Substitutions in a nanobody against an ANTAR domain protein

The target was an ANTAR domain-containing protein from Xanthomonas arboricola.

Target sequence: MRVLLVNDTEKPIGELRQALTCAGYAAVGAGVAAYVVDGLALARLAPIVQVALARFAQESNMRKRLDDVQQALQDRKLSDRAKGLLMEKRGLSEADAYAALRQQAMKQGVKLAEVARRIVAMAELLG

Starting nanobody, numbered sequentially along the chain: QVQLQESGGGLVQPGGSLRLSCAASGTIFGLRHMGWYRQAPGKERELVASIFDDGGTAYAESVEGRFTISRDNVKNTLYLQMNSLKPEDTAMYYCRDMDTQSWGQGTQVTVSS

Predicted starting complex, target first:
């Protein structure tokens, strides 16, 4: 299904084009005052555009949420590995190993996973 | 894309208490490393409290036992409960999202008799 984009303003239409493409329409850019929508009456274009933009925004939000959760899981794996190294090589309890990671993250002003990454990298270098 | 707004600062007598709030807008809050910093006049910002992605907390020695960081993931709000305040705690207090390194605009806390 093709949609002729009419850019009657100076505002960018890149997000609109992308949103229409994500909704399954073939968006064609044109600098005309009038347009023809493939198989659709002009009066139906505004609702189609609104639905396409809403779907694009919703999908983008969900992808961002998923990426955040996936990053948090990877960060936790890294922290668990660094904890295990501290327990093994420094003789720390699990609680003390986590406390050491937190205190170092606090001191350096970085997230716990970054401290963990540095510890794992050092252990691989020394190993 | 995280926007942070602090509130709850004010003037308080020594020994008093304040509760600072930091409202986060935008996206997911509850898996993030968040922190409170403060900046006294003529000094650099210092990190005073952190809450980590695993829910653990850590504090600067100067505030341990007096300050408590917490968060409400339903309201997307970070808190700092400050008890037994001292004149040395006078500063502009900032919340920070440590993952994105975003800062709030700050809220003033003044401890004076």
């Amino acid at each position: 299904m093709r949609v002729l984009l009419v850019n009657d303003t100076e505002k960018p239409i890149g997000e609109l084009r992308q949103a229409l493409t994500c909704a399954g329409y073939a968006a064609v850019g044109a600098g005309v005052a009038a347009y023809v929508v493939d198989g659709l009456a002009l009066a139906r274009l505004a609702p189609i555009v609104q639905v396409a933009l809403a779907r694009f925004a919703q999908e983008s939000n969900m992808r961002k949420r998923l990426d955040d959760v996936q990053q948090a899981l990877q960060d936790r794996k890294l922290s668990d590995r660094a904890k295990g190294l501290l327990m093994e090589k420094r003789g720390l309890s699990e609680a003390d190993a986590y406390a050491a990671l937190r205190q170092q993250a606090m001191k350096q002003g970085v997230k716990l996973a970054e401290v963990a990454r540095r510890i794992v990298a050092m252990a691989e270098l020394l190993g | 894309q995280v926007q942070l707004q602090e509130s709850g600062g004010g003037l308080v007598q020594p020994g008093g208490s304040l509760r600072l709030s930091c409202a986060a807008s935008g996206t997911i809050f509850g898996l993030r490393h968040m922190g409170w910093y403060r900046q006294a006049p003529g000094k650099e910002r210092e990190l005073v409290a952190s809450i980590f992605d695993d829910g653990g907390t850590a504090y600067a020695e100067s505030v341990e036992g007096r300050f408590t960081i917490s968060r409400d993931n339903v309201k997307n709000t970070l808190y700092l409960q400050m008890n037994s305040l001292k004149p040395e705690d006078t500063a502009m207090y900032y919340c920070r999202d440590m993952d994105t390194q975003s800062w709030g605009q700050g809220t003033q806390v003044t401890v004076s008799s």

All structures and binding effects described here were computed, and none was measured.

The first candidate changed the binder's histidine 33 to glutamine in CDR1. The starting design had no reliable pose, so the histidine's contacts were unknown. The prediction was an improvement in binding, and this candidate became the incumbent. Gln33 packed against target Lys111 and hydrogen-bonded to the backbone of target Leu112, suggesting that its flexible amide supplied an anchor.

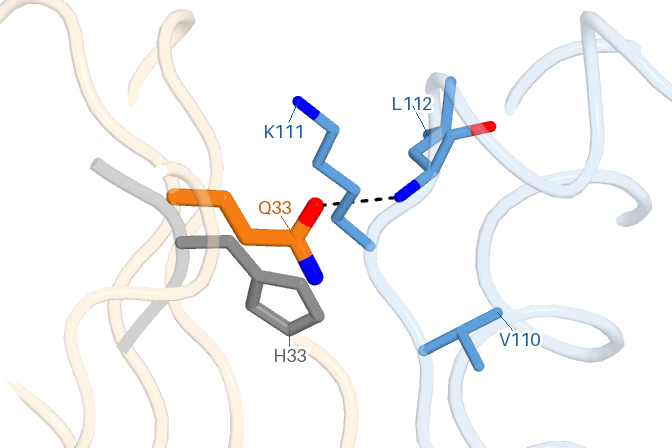
Histidine 33 to glutamine, with the old side chain gray, the new one orange, and target Val110, Lys111 and Leu112 blue. Here and below, any dashes link polar atoms that lie close in one sampled model; only those that persist from model to model count as bonds in the text.

The second candidate combined threonine 27 to glutamine in CDR1 with phenylalanine 52 to tryptophan in CDR2. Thr27 had grazed target Asp68, while Phe52 had rested on target Arg102 and Leu112. The pair's predicted affinity trailed the incumbent's. Gln27 reached target Arg65 and Trp52 kept both partners, but binder Asp99 lost its salt bridge to target Lys111. That loss may have mattered, though neither substitution could be blamed individually.

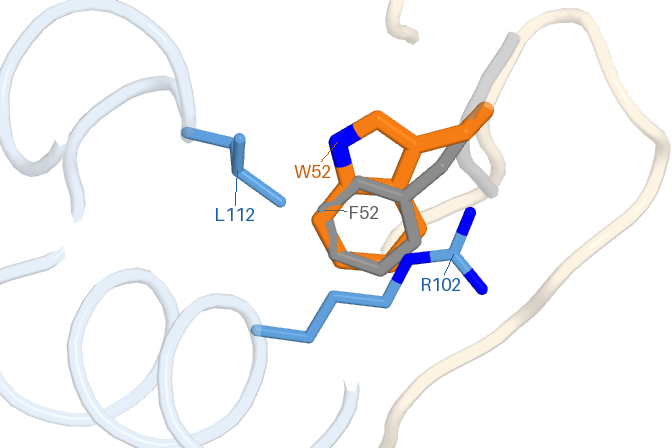
Phenylalanine 52 to tryptophan, with target Arg102 and Leu112.

Next came tyrosine 59 to phenylalanine, at a CDR2 position that only brushed target Met106. Beside the incumbent, this variant was predicted to bind about equally well, and it was not retained. The faint contact persisted, so the hydroxyl seemed dispensable.

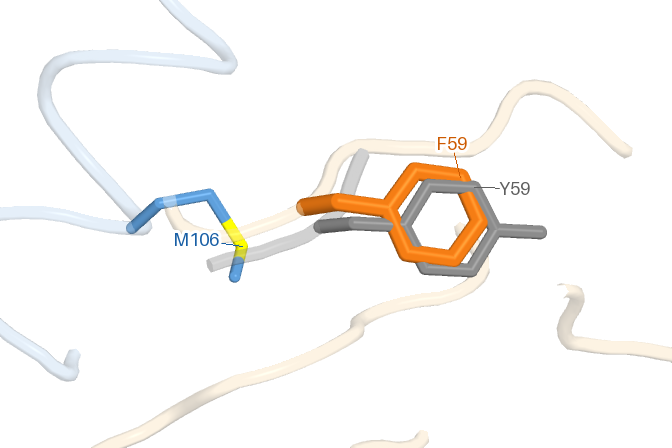
Tyrosine 59 to phenylalanine, with target Met106.

Leucine 31 to glutamate replaced a CDR1 side chain that lay against target Val69. The variant was expected to bind on par with the incumbent, which stayed. Glu31 made no lasting contact, implying that the leucine contributed little at this stage.

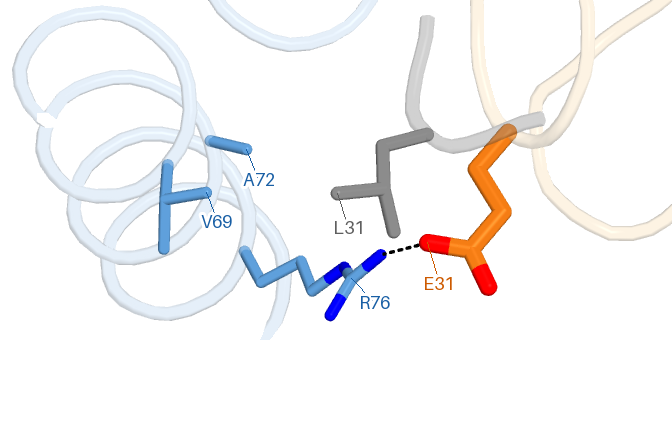
Leucine 31 to glutamate, with target Val69, Ala72 and Arg76.

Isoleucine 28 to threonine altered a CDR1 residue packed against target Arg65 and Asp68. In the model, it made for an essentially unchanged binder and was set aside. The smaller threonine only skimmed both residues, so close packing there appeared unnecessary.

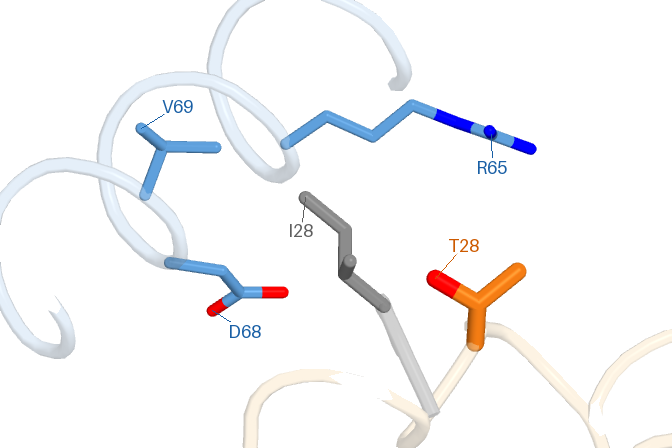
Isoleucine 28 to threonine, with target Arg65, Asp68 and Val69.

Alanine 58 to proline changed a CDR2 residue that sat against target Met106. Were the binder to adopt it, the predicted result would be a large loss of binding. No credible pose emerged. Proline lacks a backbone amide hydrogen and may have distorted this stretch of the binder.

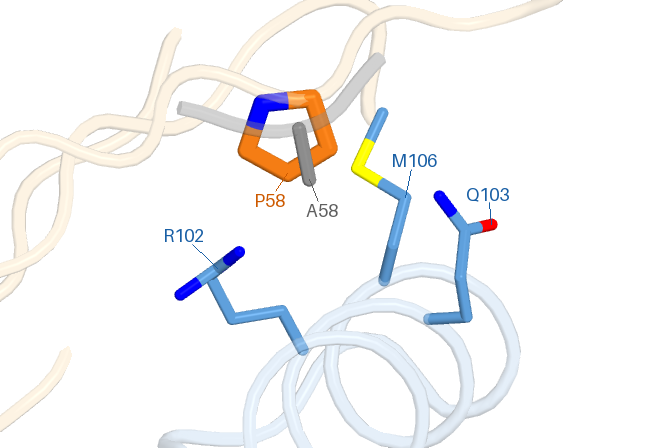
Alanine 58 to proline, with target Arg102, Gln103 and Met106.

The neighboring substitution, threonine 57 to glutamine, involved a residue at the fringe of target Arg102. Its computed affinity roughly equaled that of the incumbent, which remained. The longer glutamine made equally slight contact, consistent with a peripheral position.

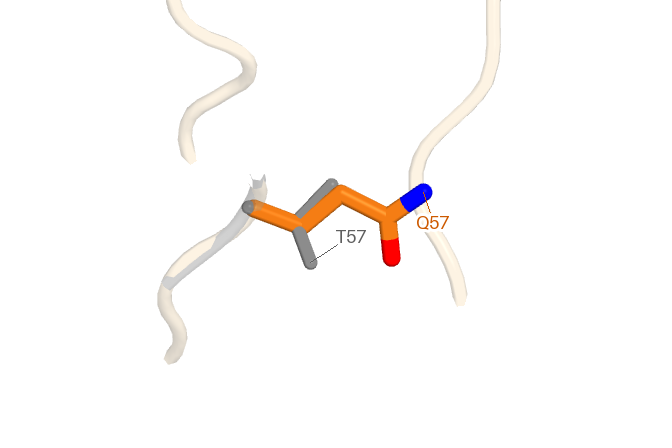
Threonine 57 to glutamine, with no target residue near enough to be drawn.

Isoleucine 28 to aspartate placed a negative charge where the binder had packed on target Arg65 and Asp68. Relative to the incumbent, the variant was predicted to bind about as well, and it was not kept. Asp28 held no stable contact, even with the arginine, again suggesting a tolerant position.

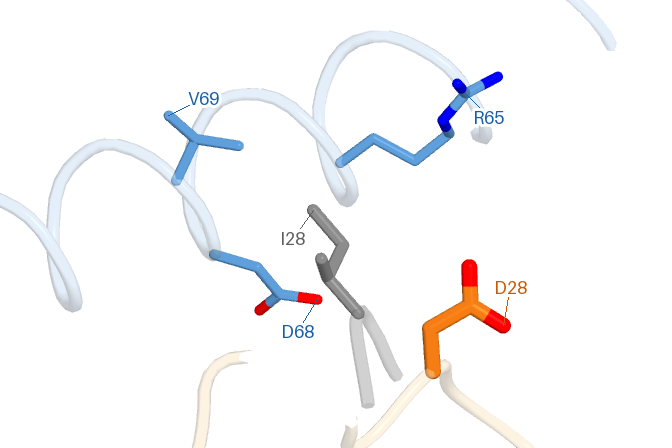
Isoleucine 28 to aspartate, with target Arg65, Asp68 and Val69.

The ninth candidate paired isoleucine 28 to threonine with methionine 98 to phenylalanine in CDR3. Ile28 had lain against target Arg65 and Asp68, and Met98 against target Val110 and Lys111. The variant was expected to bind more strongly than the incumbent, and both substitutions were carried forward. Phe98 packed on target Val110, and binder Gln33 gained a hydrogen bond to that valine's backbone. Binder Phe52 and Ala58 added contacts with target Ala105 and Arg102, respectively, although contacts with target Gly109 were lost. Because Thr28 alone had been neutral, the gain probably came from the rigid ring reseating the interface.

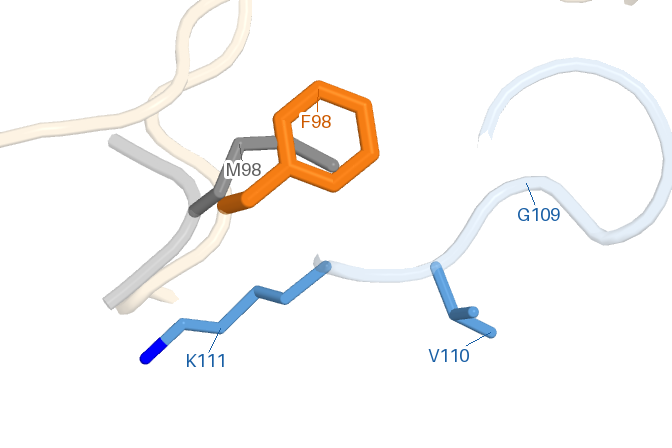
Methionine 98 to phenylalanine, with target Gly109, Val110 and Lys111.

Phenylalanine 52 to isoleucine removed a ring that now lay against target Arg102, Ala105 and Leu112. Against the target, this made for a worse predicted binder. Ile52 traded target Ala105 for Tyr98, and binder Asp54 lost its salt bridge to target Arg102. A flat ring probably supported the arginine better than a branched chain did.

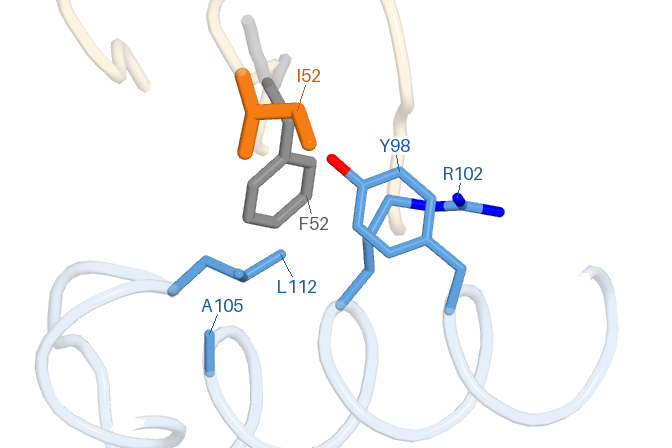
Phenylalanine 52 to isoleucine, with target Tyr98, Arg102, Ala105 and Leu112.

Aspartate 53 to proline replaced a CDR2 residue that formed a salt bridge with target Arg76. The calculations indicated an improvement in binding, making this the new incumbent. Pro53 had no persistent target contact, so contacts did not explain the gain. It may have stiffened the loop carrying binder Phe52 and Asp54.

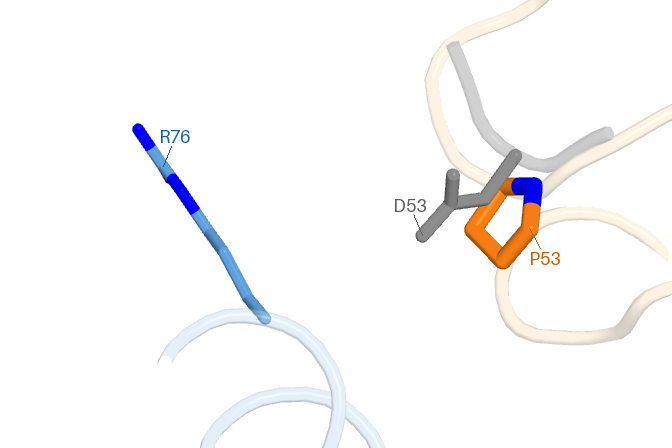
Aspartate 53 to proline, with target Arg76.

Phenylalanine 52 to lysine put a positive charge in place of the ring resting on target Arg102, Ala105 and Leu112. Its predicted affinity fell far below the incumbent's, and no dependable pose was found. Lysine presumably repelled the arginine and suited the two nonpolar residues poorly.

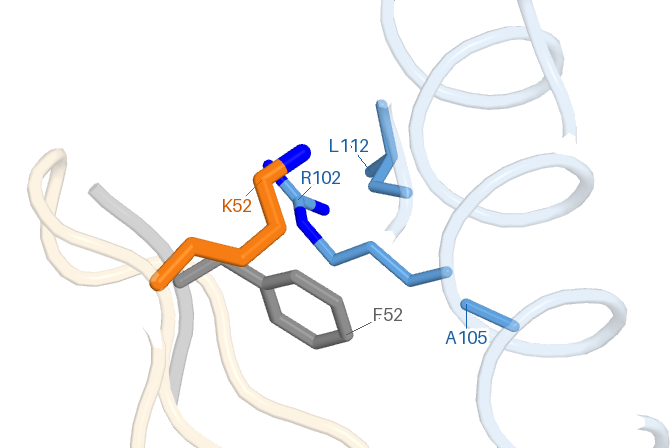
Phenylalanine 52 to lysine, overlaid on the incumbent's pose, with target Arg102, Ala105 and Leu112.

Arginine 32 to histidine altered a CDR1 residue salt-bridged to target Asp68. Next to the incumbent, the variant was predicted to bind better, and it took over. His32 only grazed the aspartate, leaving the gain unexplained by its contacts. Exposed salt bridges often contribute little, because water competes for both charges.

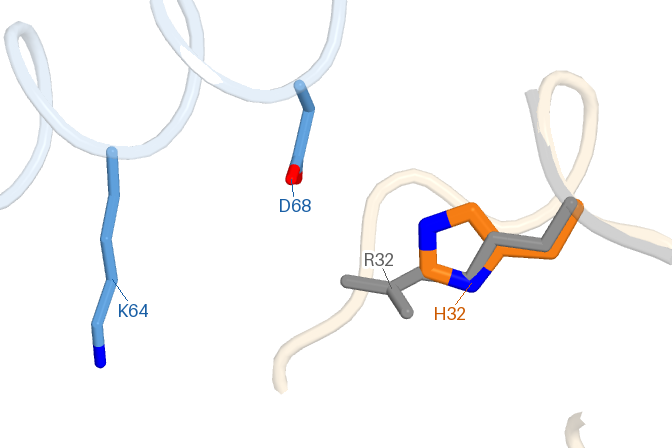
Arginine 32 to histidine, with target Lys64 and Asp68.

The next candidate combined glycine 56 to glutamate with alanine 58 to aspartate in CDR2. Gly56 had brushed target Arg102, while Ala58 had packed on target Arg102 and Met106. The variant was expected to bind more weakly than the incumbent. Glu56 lay against target Tyr98 and Arg102, and Asp58 formed a salt bridge with that arginine, but binder Asp54 lost its own. The acids may have competed for one partner, although their separate effects were unresolved.

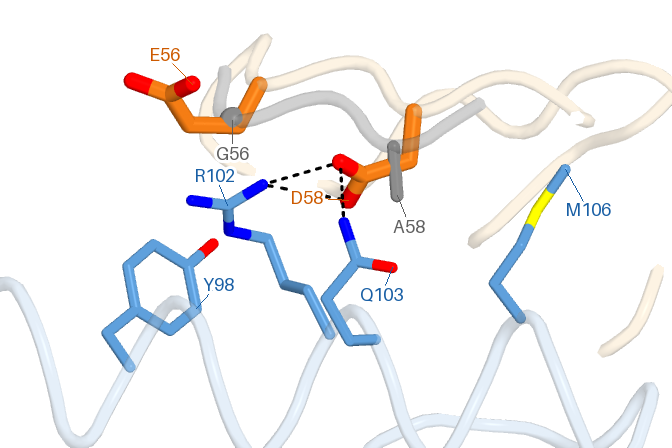
Glycine 56 to glutamate and alanine 58 to aspartate, with target Tyr98, Arg102, Gln103 and Met106.

Glutamine 33 to valine replaced the residue that packed on target Lys111 and hydrogen-bonded to the backbone of target Val110 and Leu112. In the model, this made for a far worse binder, without a convincing pose. Valine's short, nonpolar side chain cannot form such bonds. Since histidine had also given no clear pose, both the reach and the amide of glutamine probably mattered.

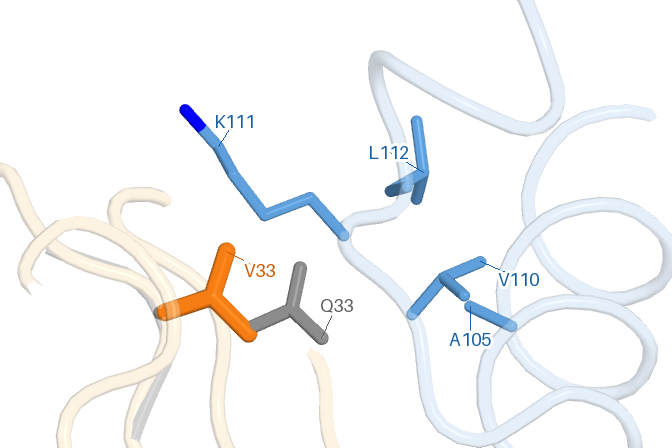
Glutamine 33 to valine, overlaid on the incumbent's pose, with target Ala105, Val110, Lys111 and Leu112.

Tyrosine 59 to serine shortened a side chain that lightly touched target Gln103 and Met106. Were the binder to take it on, little change in binding would be expected, and the incumbent stood. Ser59 still skimmed the methionine, so the ring seemed as dispensable as its hydroxyl.

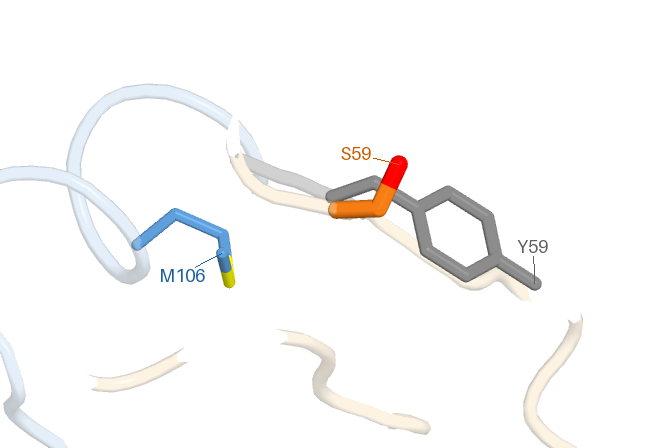
Tyrosine 59 to serine, with target Met106.

Serine 50 to tryptophan enlarged a CDR2 residue that just reached target Met106. Its computed affinity lagged far behind the incumbent's. Trp50 pressed against target Ala105, Met106, Gly109 and Val110, while binder Phe98 lost its hold on that valine. Despite its new contacts, the bulky ring apparently crowded out a better arrangement.

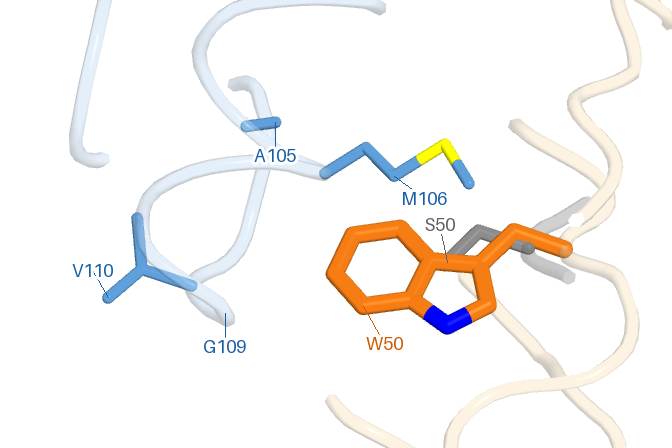
Serine 50 to tryptophan, with target Ala105, Met106, Gly109 and Val110.

Leucine 31 to tryptophan replaced a side chain that by now packed on target Asp68, Val69 and Ala72. Compared with the incumbent, the variant was predicted to bind worse. Trp31 kept only the alanine contact, and binder Thr28 lost its packing and hydrogen bond with target Asp68. As glutamate had been tolerated earlier, excess bulk was the likelier cause.

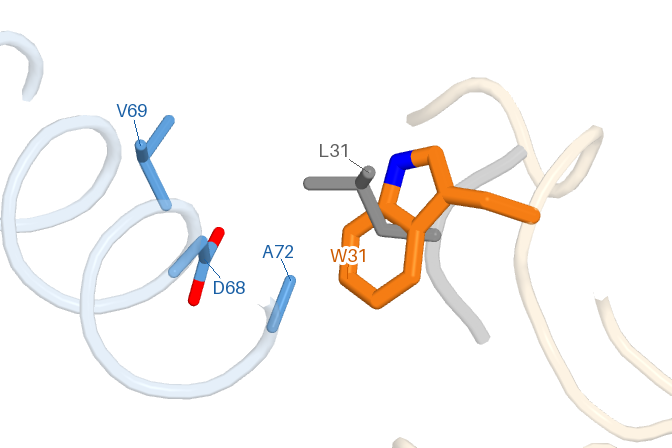
Leucine 31 to tryptophan, with target Asp68, Val69 and Ala72.

The best design overall carried Thr28, His32, Gln33, Pro53 and Phe98. It was predicted to bind far better than the starting nanobody, with moderate confidence in the modelled interface.

Final sequence: QVQLQESGGGLVQPGGSLRLSCAASGTTFGLHQMGWYRQAPGKERELVASIFPDGGTAYAESVEGRFTISRDNVKNTLYLQMNSLKPEDTAMYYCRDFDTQSWGQGTQVTVSS

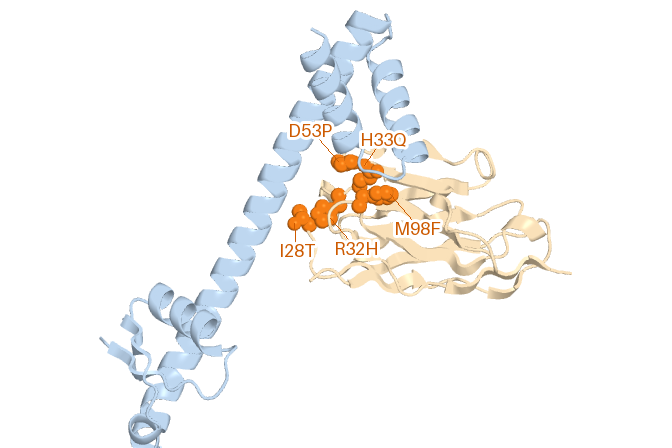
The final complex, with the target pale blue, the binder pale orange, and side chains that differ from the start as orange spheres.

The predictions favored a binder anchored on the target's stretch from Val110 to Leu112, with glutamine at binder position 33 bonding to its backbone, phenylalanine at 98 covering the valine, and aspartate at 99 pairing with the lysine. On the adjoining target helix, they favored phenylalanine at binder position 52 against Arg102 and Ala105, aspartate at 54 pairing with Arg102, and alanine at 58 and framework leucine at 47 against Met106. Modest side chains at binder positions 28 and 31 suited the target helix around Asp68.

Binder positions 57 and 59 tolerated the changes tried, while histidine at 32 and proline at 53 were preferred over salt-bridging residues. The predictions disfavored tryptophan at 31 or 50, lysine or isoleucine at 52, proline at 58, added acids at 56 and 58 together, and above all the loss of the anchoring glutamine at 33.